Student: The target is a type II toxin-antitoxin system RelE/ParE family toxin from Bacillaceae.

Target sequence: MNKVFWSDSAEKKMLSFNSEYYMIKETRDYIAIVMKDIENYLLNPFISKRYIEEKGDHKGIARIVYRKFKVYYEKVDEEIIILAIKFPGEQ

Starting minibinder: GEEELIRIAEEAGYSPEQISHLVRVFKKGGLLKLSEEYLKEIIEKGKKMSAEDFVGFIVLVMLAEGLPVEDVSDEDWRELIKALSQ

The predicted pose of the binder on its target:
């Protein structure tokens, strides 16, 4: 089975709400759920089309869109590495 | 509702332009039905965030509440970020 890993920067992006913004309806718990959902989405072997980013900082990098998040990743052998996350509306 | 959101955002110090974009997003995203206390908590914490982080936070709240994230267009998010970044 493939394993999913988060780069330090991608993980920090998702967890950025921990230190300043926790306590709104247990935001930490929902962040963890969203991160797990992204991992499970990437582990789906039937995600049939890989879009390779054509412009910007992540040109040439595979991405998916999950619930308006852009998830940049690479797959090497049996490993998937999440390289970056962009929030809705980010360029 | 909308009147509560406007009042909360005014008290938090948002400009009328920022408020109009917040109302548009919250209305399309189904957030106006949240309690006044919850709306206040969202707005007050969002005031302390960067524009991009606030949008990410709003989406996380919507996911937690089962709200229709897809009803808010990419342009709506982009315009909100632009307004919040002033």
């Amino acid at each position: 089975m493939n394993k999913v890993f988060w780069s330090d920067s991608a993980e920090k992006k998702m967890l950025s709400f921990n230190s300043e913004y926790y306590m709104i309806k247990e935001t930490r718990d929902y962040i963890a759920i969203v991160m797990k959902d992204i991992e499970n989405y990437l582990l789906n072997p039937f995600i049939s089309k890989r879009y390779i980013e054509e412009k910007g900082d992540h040109k040439g990098i595979a991405r998916i869109v999950y619930r308006k998040f852009k998830v940049y990743y690479e797959k090497v052998d049996e490993e998937i590495i999440i390289l970056a996350i962009k929030f809705p509306g980010e360029q | 509702g909308e009147e509560e959101l406007i009042r909360i955002a005014e008290e938090a110090g948002y400009s009328p332009e920022q408020i109009s974009h917040l109302v548009r997003v919250f209305k399309k995203g189904g957030l106006l039905k949240l309690s006044e206390e919850y709306l206040k908590e969202i707005i007050e914490k969002g005031k302390k965030m960067s524009a991009e982080d606030f949008v990410g936070f709003i989406v996380l709240v919507m996911l937690a509440e089962g709200l229709p994230v897809e009803d808010v267009s990419d342009e709506d998010w982009r315009e909100l970020i632009k307004a919040l970044s002033q």

All structures and binding outcomes here are computed predictions, not measurements.

Is L60→I/E70→K in the binder beneficial for engaging the target?

Tutor: No, it is predicted to be detrimental. Binder L60 rests against target F17 and V34, and binder E70 forms a salt bridge with target R67. The mutant cannot be placed reliably, but altered branching or reversed charge could be responsible.

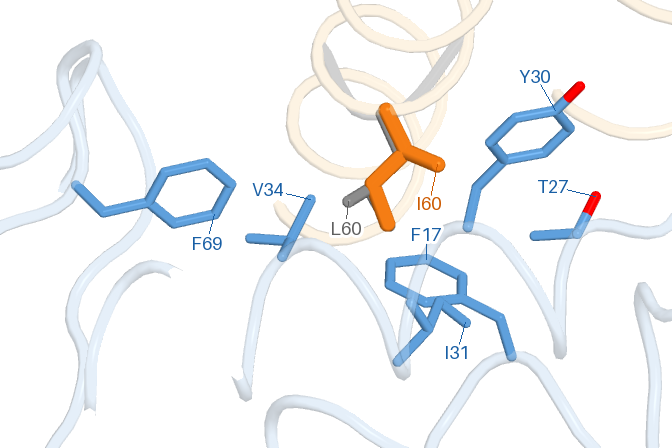
L60→I overlaid on the earlier pose near target F17 and V34, with the old side chain gray, the new orange and target residues blue. Each close-up shows one of several predicted models, with close polar atoms joined by dashes; the text follows the consensus of the predictions, so the two can differ.

Student: Does L60→A/L67→M retain, exceed or fall short of the baseline's binding?

Tutor: It falls far short in the prediction, leaving no dependable pose. Binder L67, in a loop, only grazes target R67, so the likelier cause is alanine's inability to cover target F17 and V34.

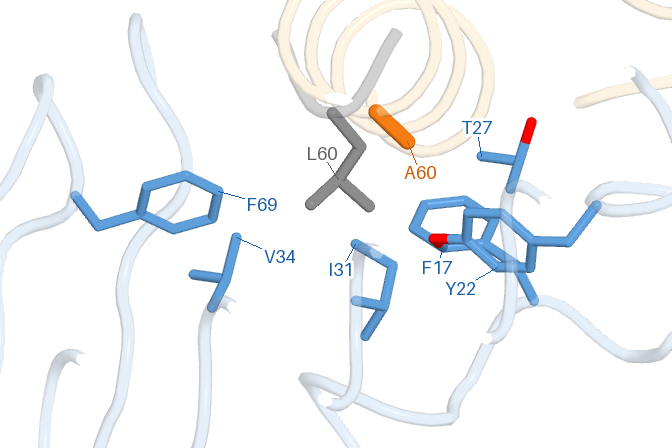
L60→A near target F17, I31 and V34.

Student: Does E52→A/F57→L lose or gain affinity?

Tutor: It gains greatly in predicted affinity and becomes the baseline. In binder helix 4, A52 still meets target E90, probably with less charge repulsion. Binder L57 keeps target F17 and I24 but leaves T27, and may fit better than the rigid ring. Either change could drive the gain, which comes despite losing the salt bridge to target R67.

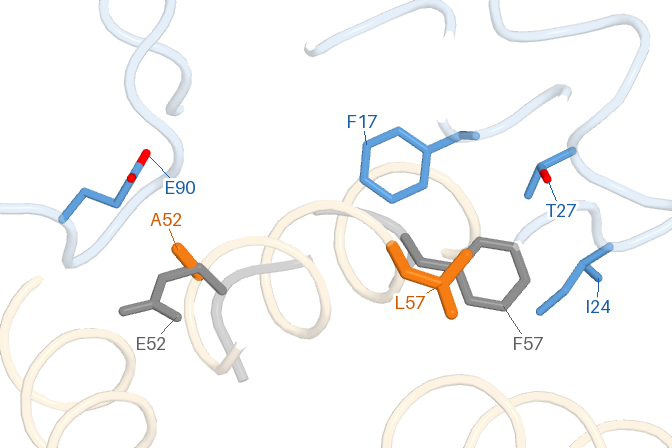
F57→L and E52→A with target F17, I24, T27 and E90.

Student: Should K45→N/I81→Y bind worse than the baseline?

Tutor: Yes, far worse by prediction. Binder K45 lies against target Y22 and I24 and hydrogen-bonds to the backbone of M23. Asparagine keeps only target Y22, apparently lacking the reach. Binder Y81 preserves contact with target G89 and E90, though its bulk may also matter.

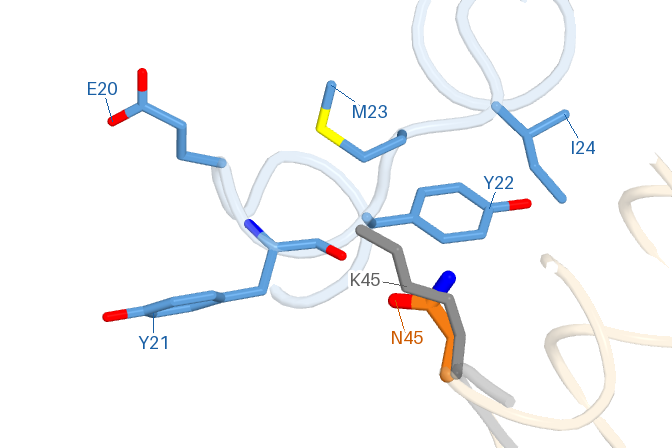
K45→N beside target Y22, M23 and I24.

Student: Does Y38→F/K45→R bind more tightly?

Tutor: No, modelled binding is much weaker, with no trustworthy pose. Binder Y38, which touches target E26, loses its hydroxyl. Arginine preserves the charge of binder K45, but its broader tip may suit the target backbone poorly.

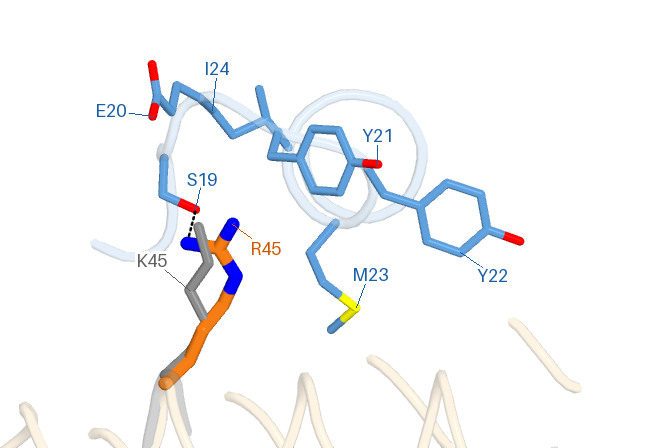
K45→R beside target Y21, Y22, M23 and I24.

Student: Can Y38→F/L63→F be regarded as beneficial?

Tutor: No, it is predicted to be highly detrimental. Binder L63 nestles among target Y30, R67 and F69. A ring might crowd that space, but the mutant's placement is too uncertain to tell.

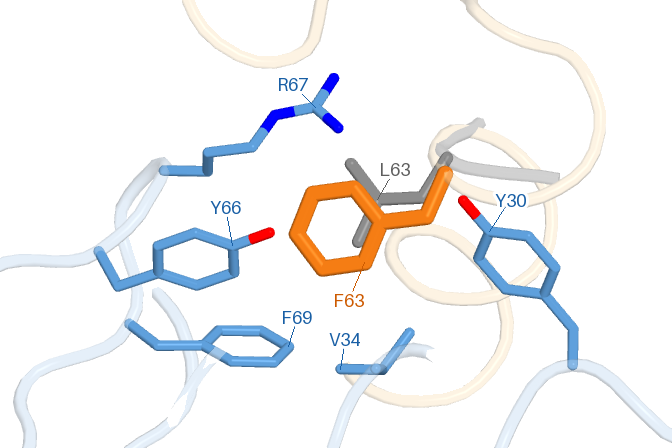
L63→F among target Y30, R67 and F69.

Student: How does Y38→F/V61→P compare with the baseline?

Tutor: Its computed binding falls far short. The binder shifts, its positions 38 and 61 let go of target E26 and T27, and the hydrogen bond to target M23 disappears. Proline probably distorts helix 4. Y38→F recurs in these three losses, but never alone, so its role is unresolved.

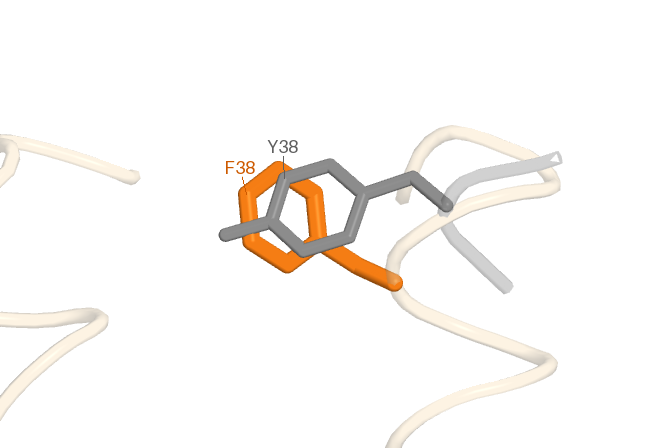
Y38→F with the old binder overlaid on the new pose and no target residue near enough to draw.

Student: Is affinity lost or gained with V59→Q/R78→L?

Tutor: Much predicted affinity is lost, and no reliable pose emerges. Binder V59 sits against target F69 and P88, while binder R78 just brushes target G89. Burying a polar amide on that nonpolar patch is plausibly the greater cost.

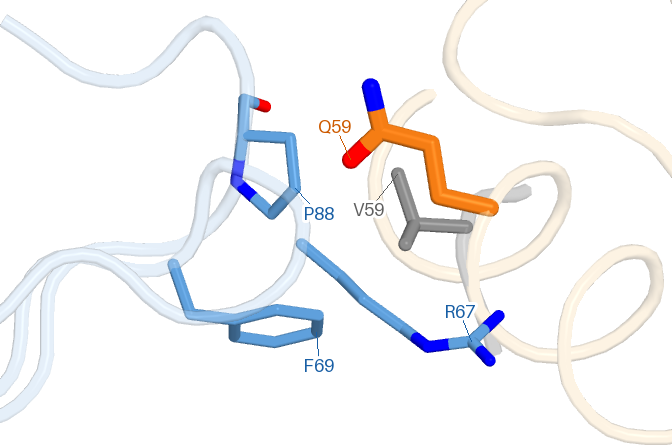
V59→Q near target R67, F69 and P88.

Student: Would I42→L/V55→I bind worse?

Tutor: Yes, it is expected to bind far worse. Binder L42 makes fuller contact with target I24, and binder I55 still meets target P88. However, binder Y38 leaves target E26 and the hydrogen bond to target M23 goes, suggesting that small shape differences unseat helix 3.

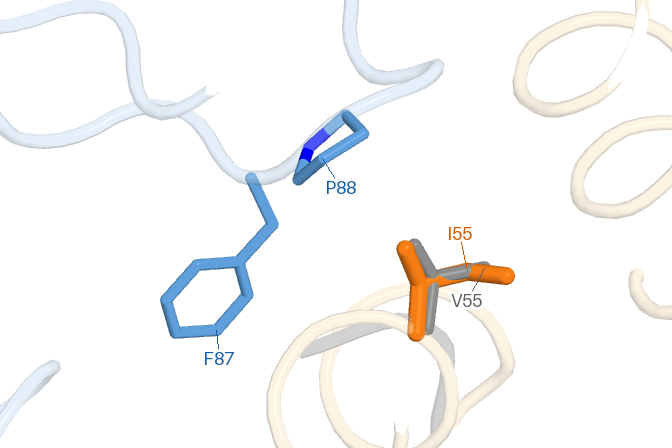
V55→I beside target F87 and P88.

Student: Is binding tighter with I42→L/R78→N?

Tutor: No, it is predicted to be weaker. Binder L42 again settles against target I24, and binder N78 stays marginal. Binder L60 gains target F69, but binder V61 and E70 lose target T27 and K68, respectively. Closer packing in one spot may cost contacts elsewhere.

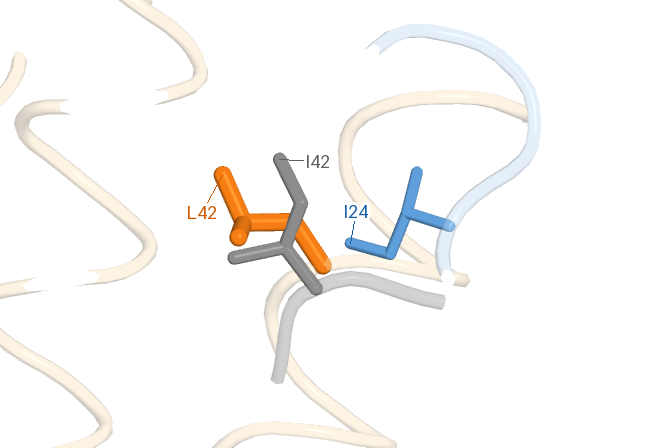
I42→L beside target I24.

Student: Does L57→I/R78→I match, exceed or fall short of the baseline?

Tutor: It falls far short in modelled binding. Binder I57 keeps target F17 and I24, and binder I78 still skims target G89. Elsewhere, the salt bridge to target R67 returns, while some packing on target Y22 and K68 goes. These contacts don't explain so large a drop.

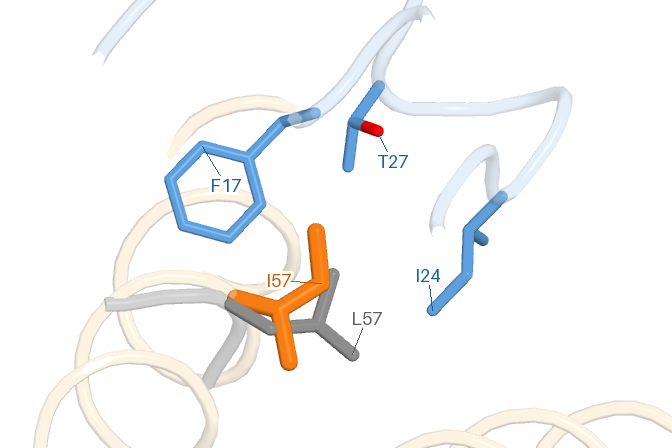
L57→I with target F17, I24 and T27.

Student: Does A64→K/I81→Q lose or gain affinity?

Tutor: It gains predicted affinity and becomes the baseline. Binder K64 keeps alanine's contacts with target T27 and Y30 and adds a hydrogen bond to the backbone of target E26, whose negative charge may also welcome lysine. Binder Q81 still meets target G89 and E90, perhaps a good setting for a polar group. Nearby packing rearranges too, and neither change can take sole credit.

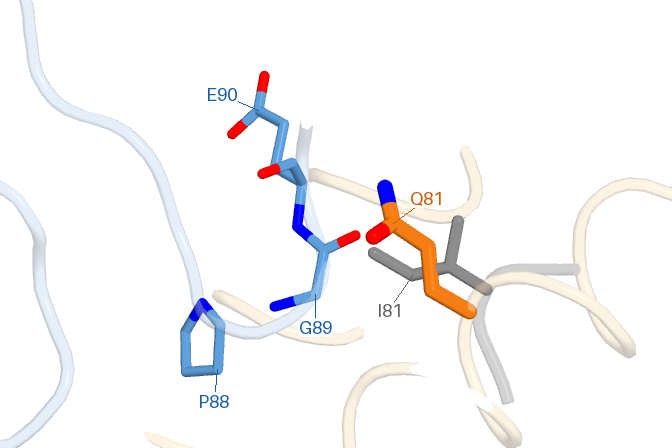
I81→Q beside target P88, G89 and E90.

Student: Should I42→V/Q81→T bind worse than this baseline?

Tutor: No, predicted binding is about the same, so the baseline stays. Binder V42, like isoleucine, hardly reaches target I24. Binder T81 keeps target G89 but drops E90, and binder K45 loses a backbone hydrogen bond to target Y21. Those contacts seem dispensable here.

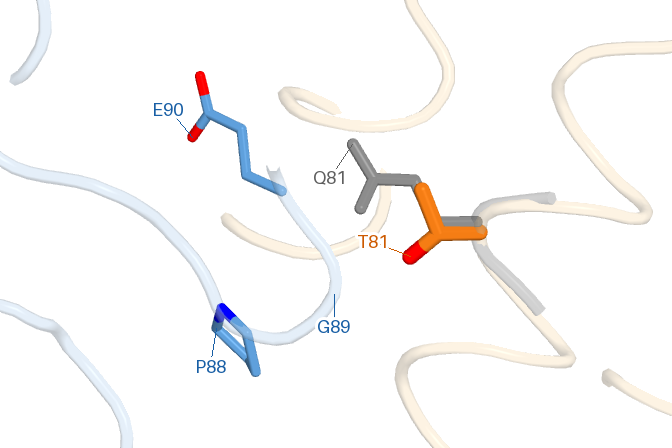
Q81→T beside target P88, G89 and E90.

Student: Does D53→L/W77→F bind more tightly?

Tutor: No, computed binding is far weaker. Binder D53 hydrogen-bonds to target Y22, and leucine trades that bond for added packing on target F17 and F87. Binder F77 keeps target P88 and adds K68, while binder L63 loses target V34 and F69. The new contacts apparently cannot replace the old.

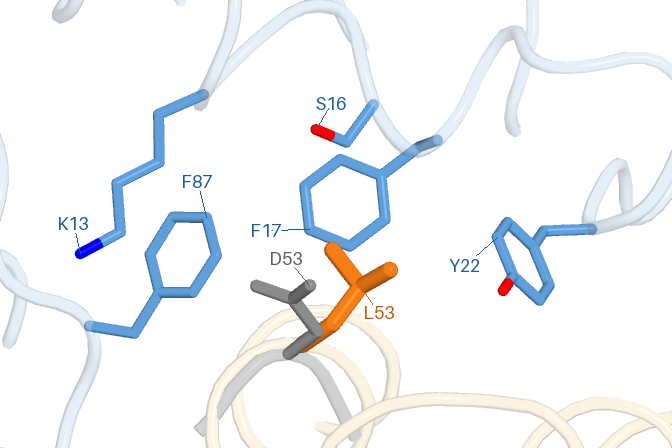
D53→L among target F17, Y22 and F87.

Student: Is K64→A/E65→K beneficial?

Tutor: No, it is predicted to be very detrimental. Binder A64 still touches target T27 and Y30 but loses the backbone hydrogen bond to E26. Binder K65 newly reaches target E26, suggesting that a nearby positive charge is not enough. Binder L60 and L63 also lose packing.

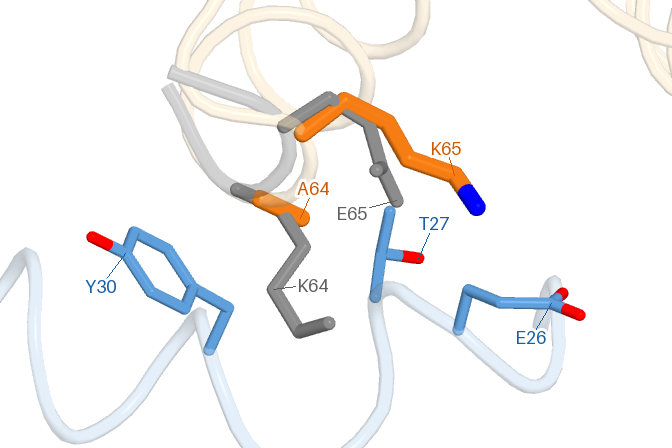
K64→A and E65→K with target E26, T27 and Y30.

Student: Where does K64→L/D74→L stand against the baseline?

Tutor: Far short in predicted binding, with no credible pose. Leucine side chains can supply neither binder K64's hydrogen bond to target E26 nor binder D74's salt bridge with target K68, so both losses may count.

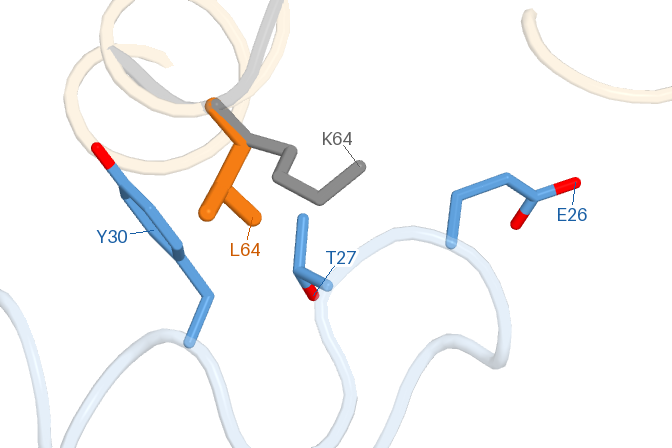
K64→L overlaid on the earlier pose near target E26, T27 and Y30.

Student: Which way does affinity move with D53→S/V59→F?

Tutor: Sharply down, in the prediction. Binder S53 gives up target Y22. Binder F59 spreads beyond target F69 and P88 onto K68 and F87, while binder A52, V55 and L60 shed contacts. The ring may wedge helix 4 away.

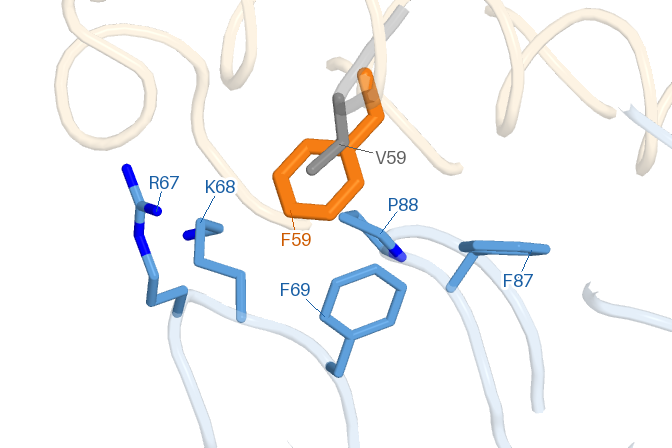
V59→F among target K68, F69, F87 and P88.

Student: Should K45→L/K64→E bind worse?

Tutor: Yes, it is expected to bind far worse, and its pose is unresolved. Both binder lysines donate hydrogen bonds to the target backbone, which neither new side chain can do. Glutamate may also repel target E26.

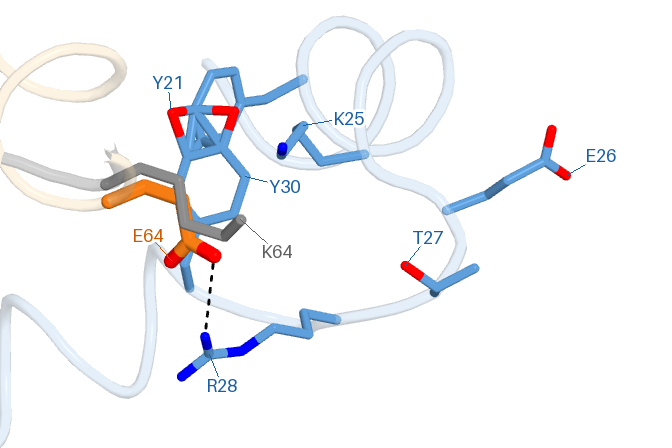
K64→E near target E26, T27 and Y30.

Student: Which design is best overall?

Tutor: The one carrying E52→A/F57→L/A64→K/I81→Q, which has a confidently modelled interface and is predicted to bind far better than the start.

Its sequence: GEEELIRIAEEAGYSPEQISHLVRVFKKGGLLKLSEEYLKEIIEKGKKMSAADFVGLIVLVMLKEGLPVEDVSDEDWRELQKALSQ

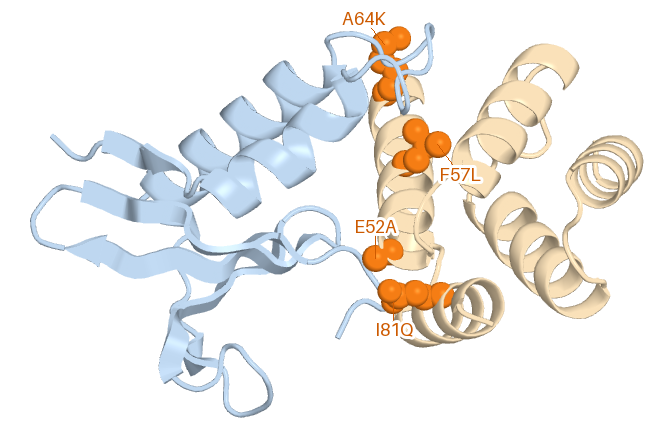
The final complex, with the target pale blue, the binder pale orange and the changed side chains as orange spheres.

Student: What does this target want from a binder?

Tutor: The predictions favor moderately sized aliphatic side chains along binder helix 4: V55 and V59 against target P88, L57 and L60 against target F17, and L63 against target V34 and F69. Around that core, they favor binder K45 and K64 reaching the target's loop backbone, binder D53 bonding to target Y22, binder D74 pairing with target K68, and binder W77 resting on target P88. Near target E90, a small neutral residue seems to suit binder position 52, and glutamine or threonine position 81.

They disfavor mutants that put rings, polar groups or different branching into the core, shrink binder L60, place proline in helix 4, or replace those lysines and aspartates. Because the changes come in pairs, each single-position preference remains an inference.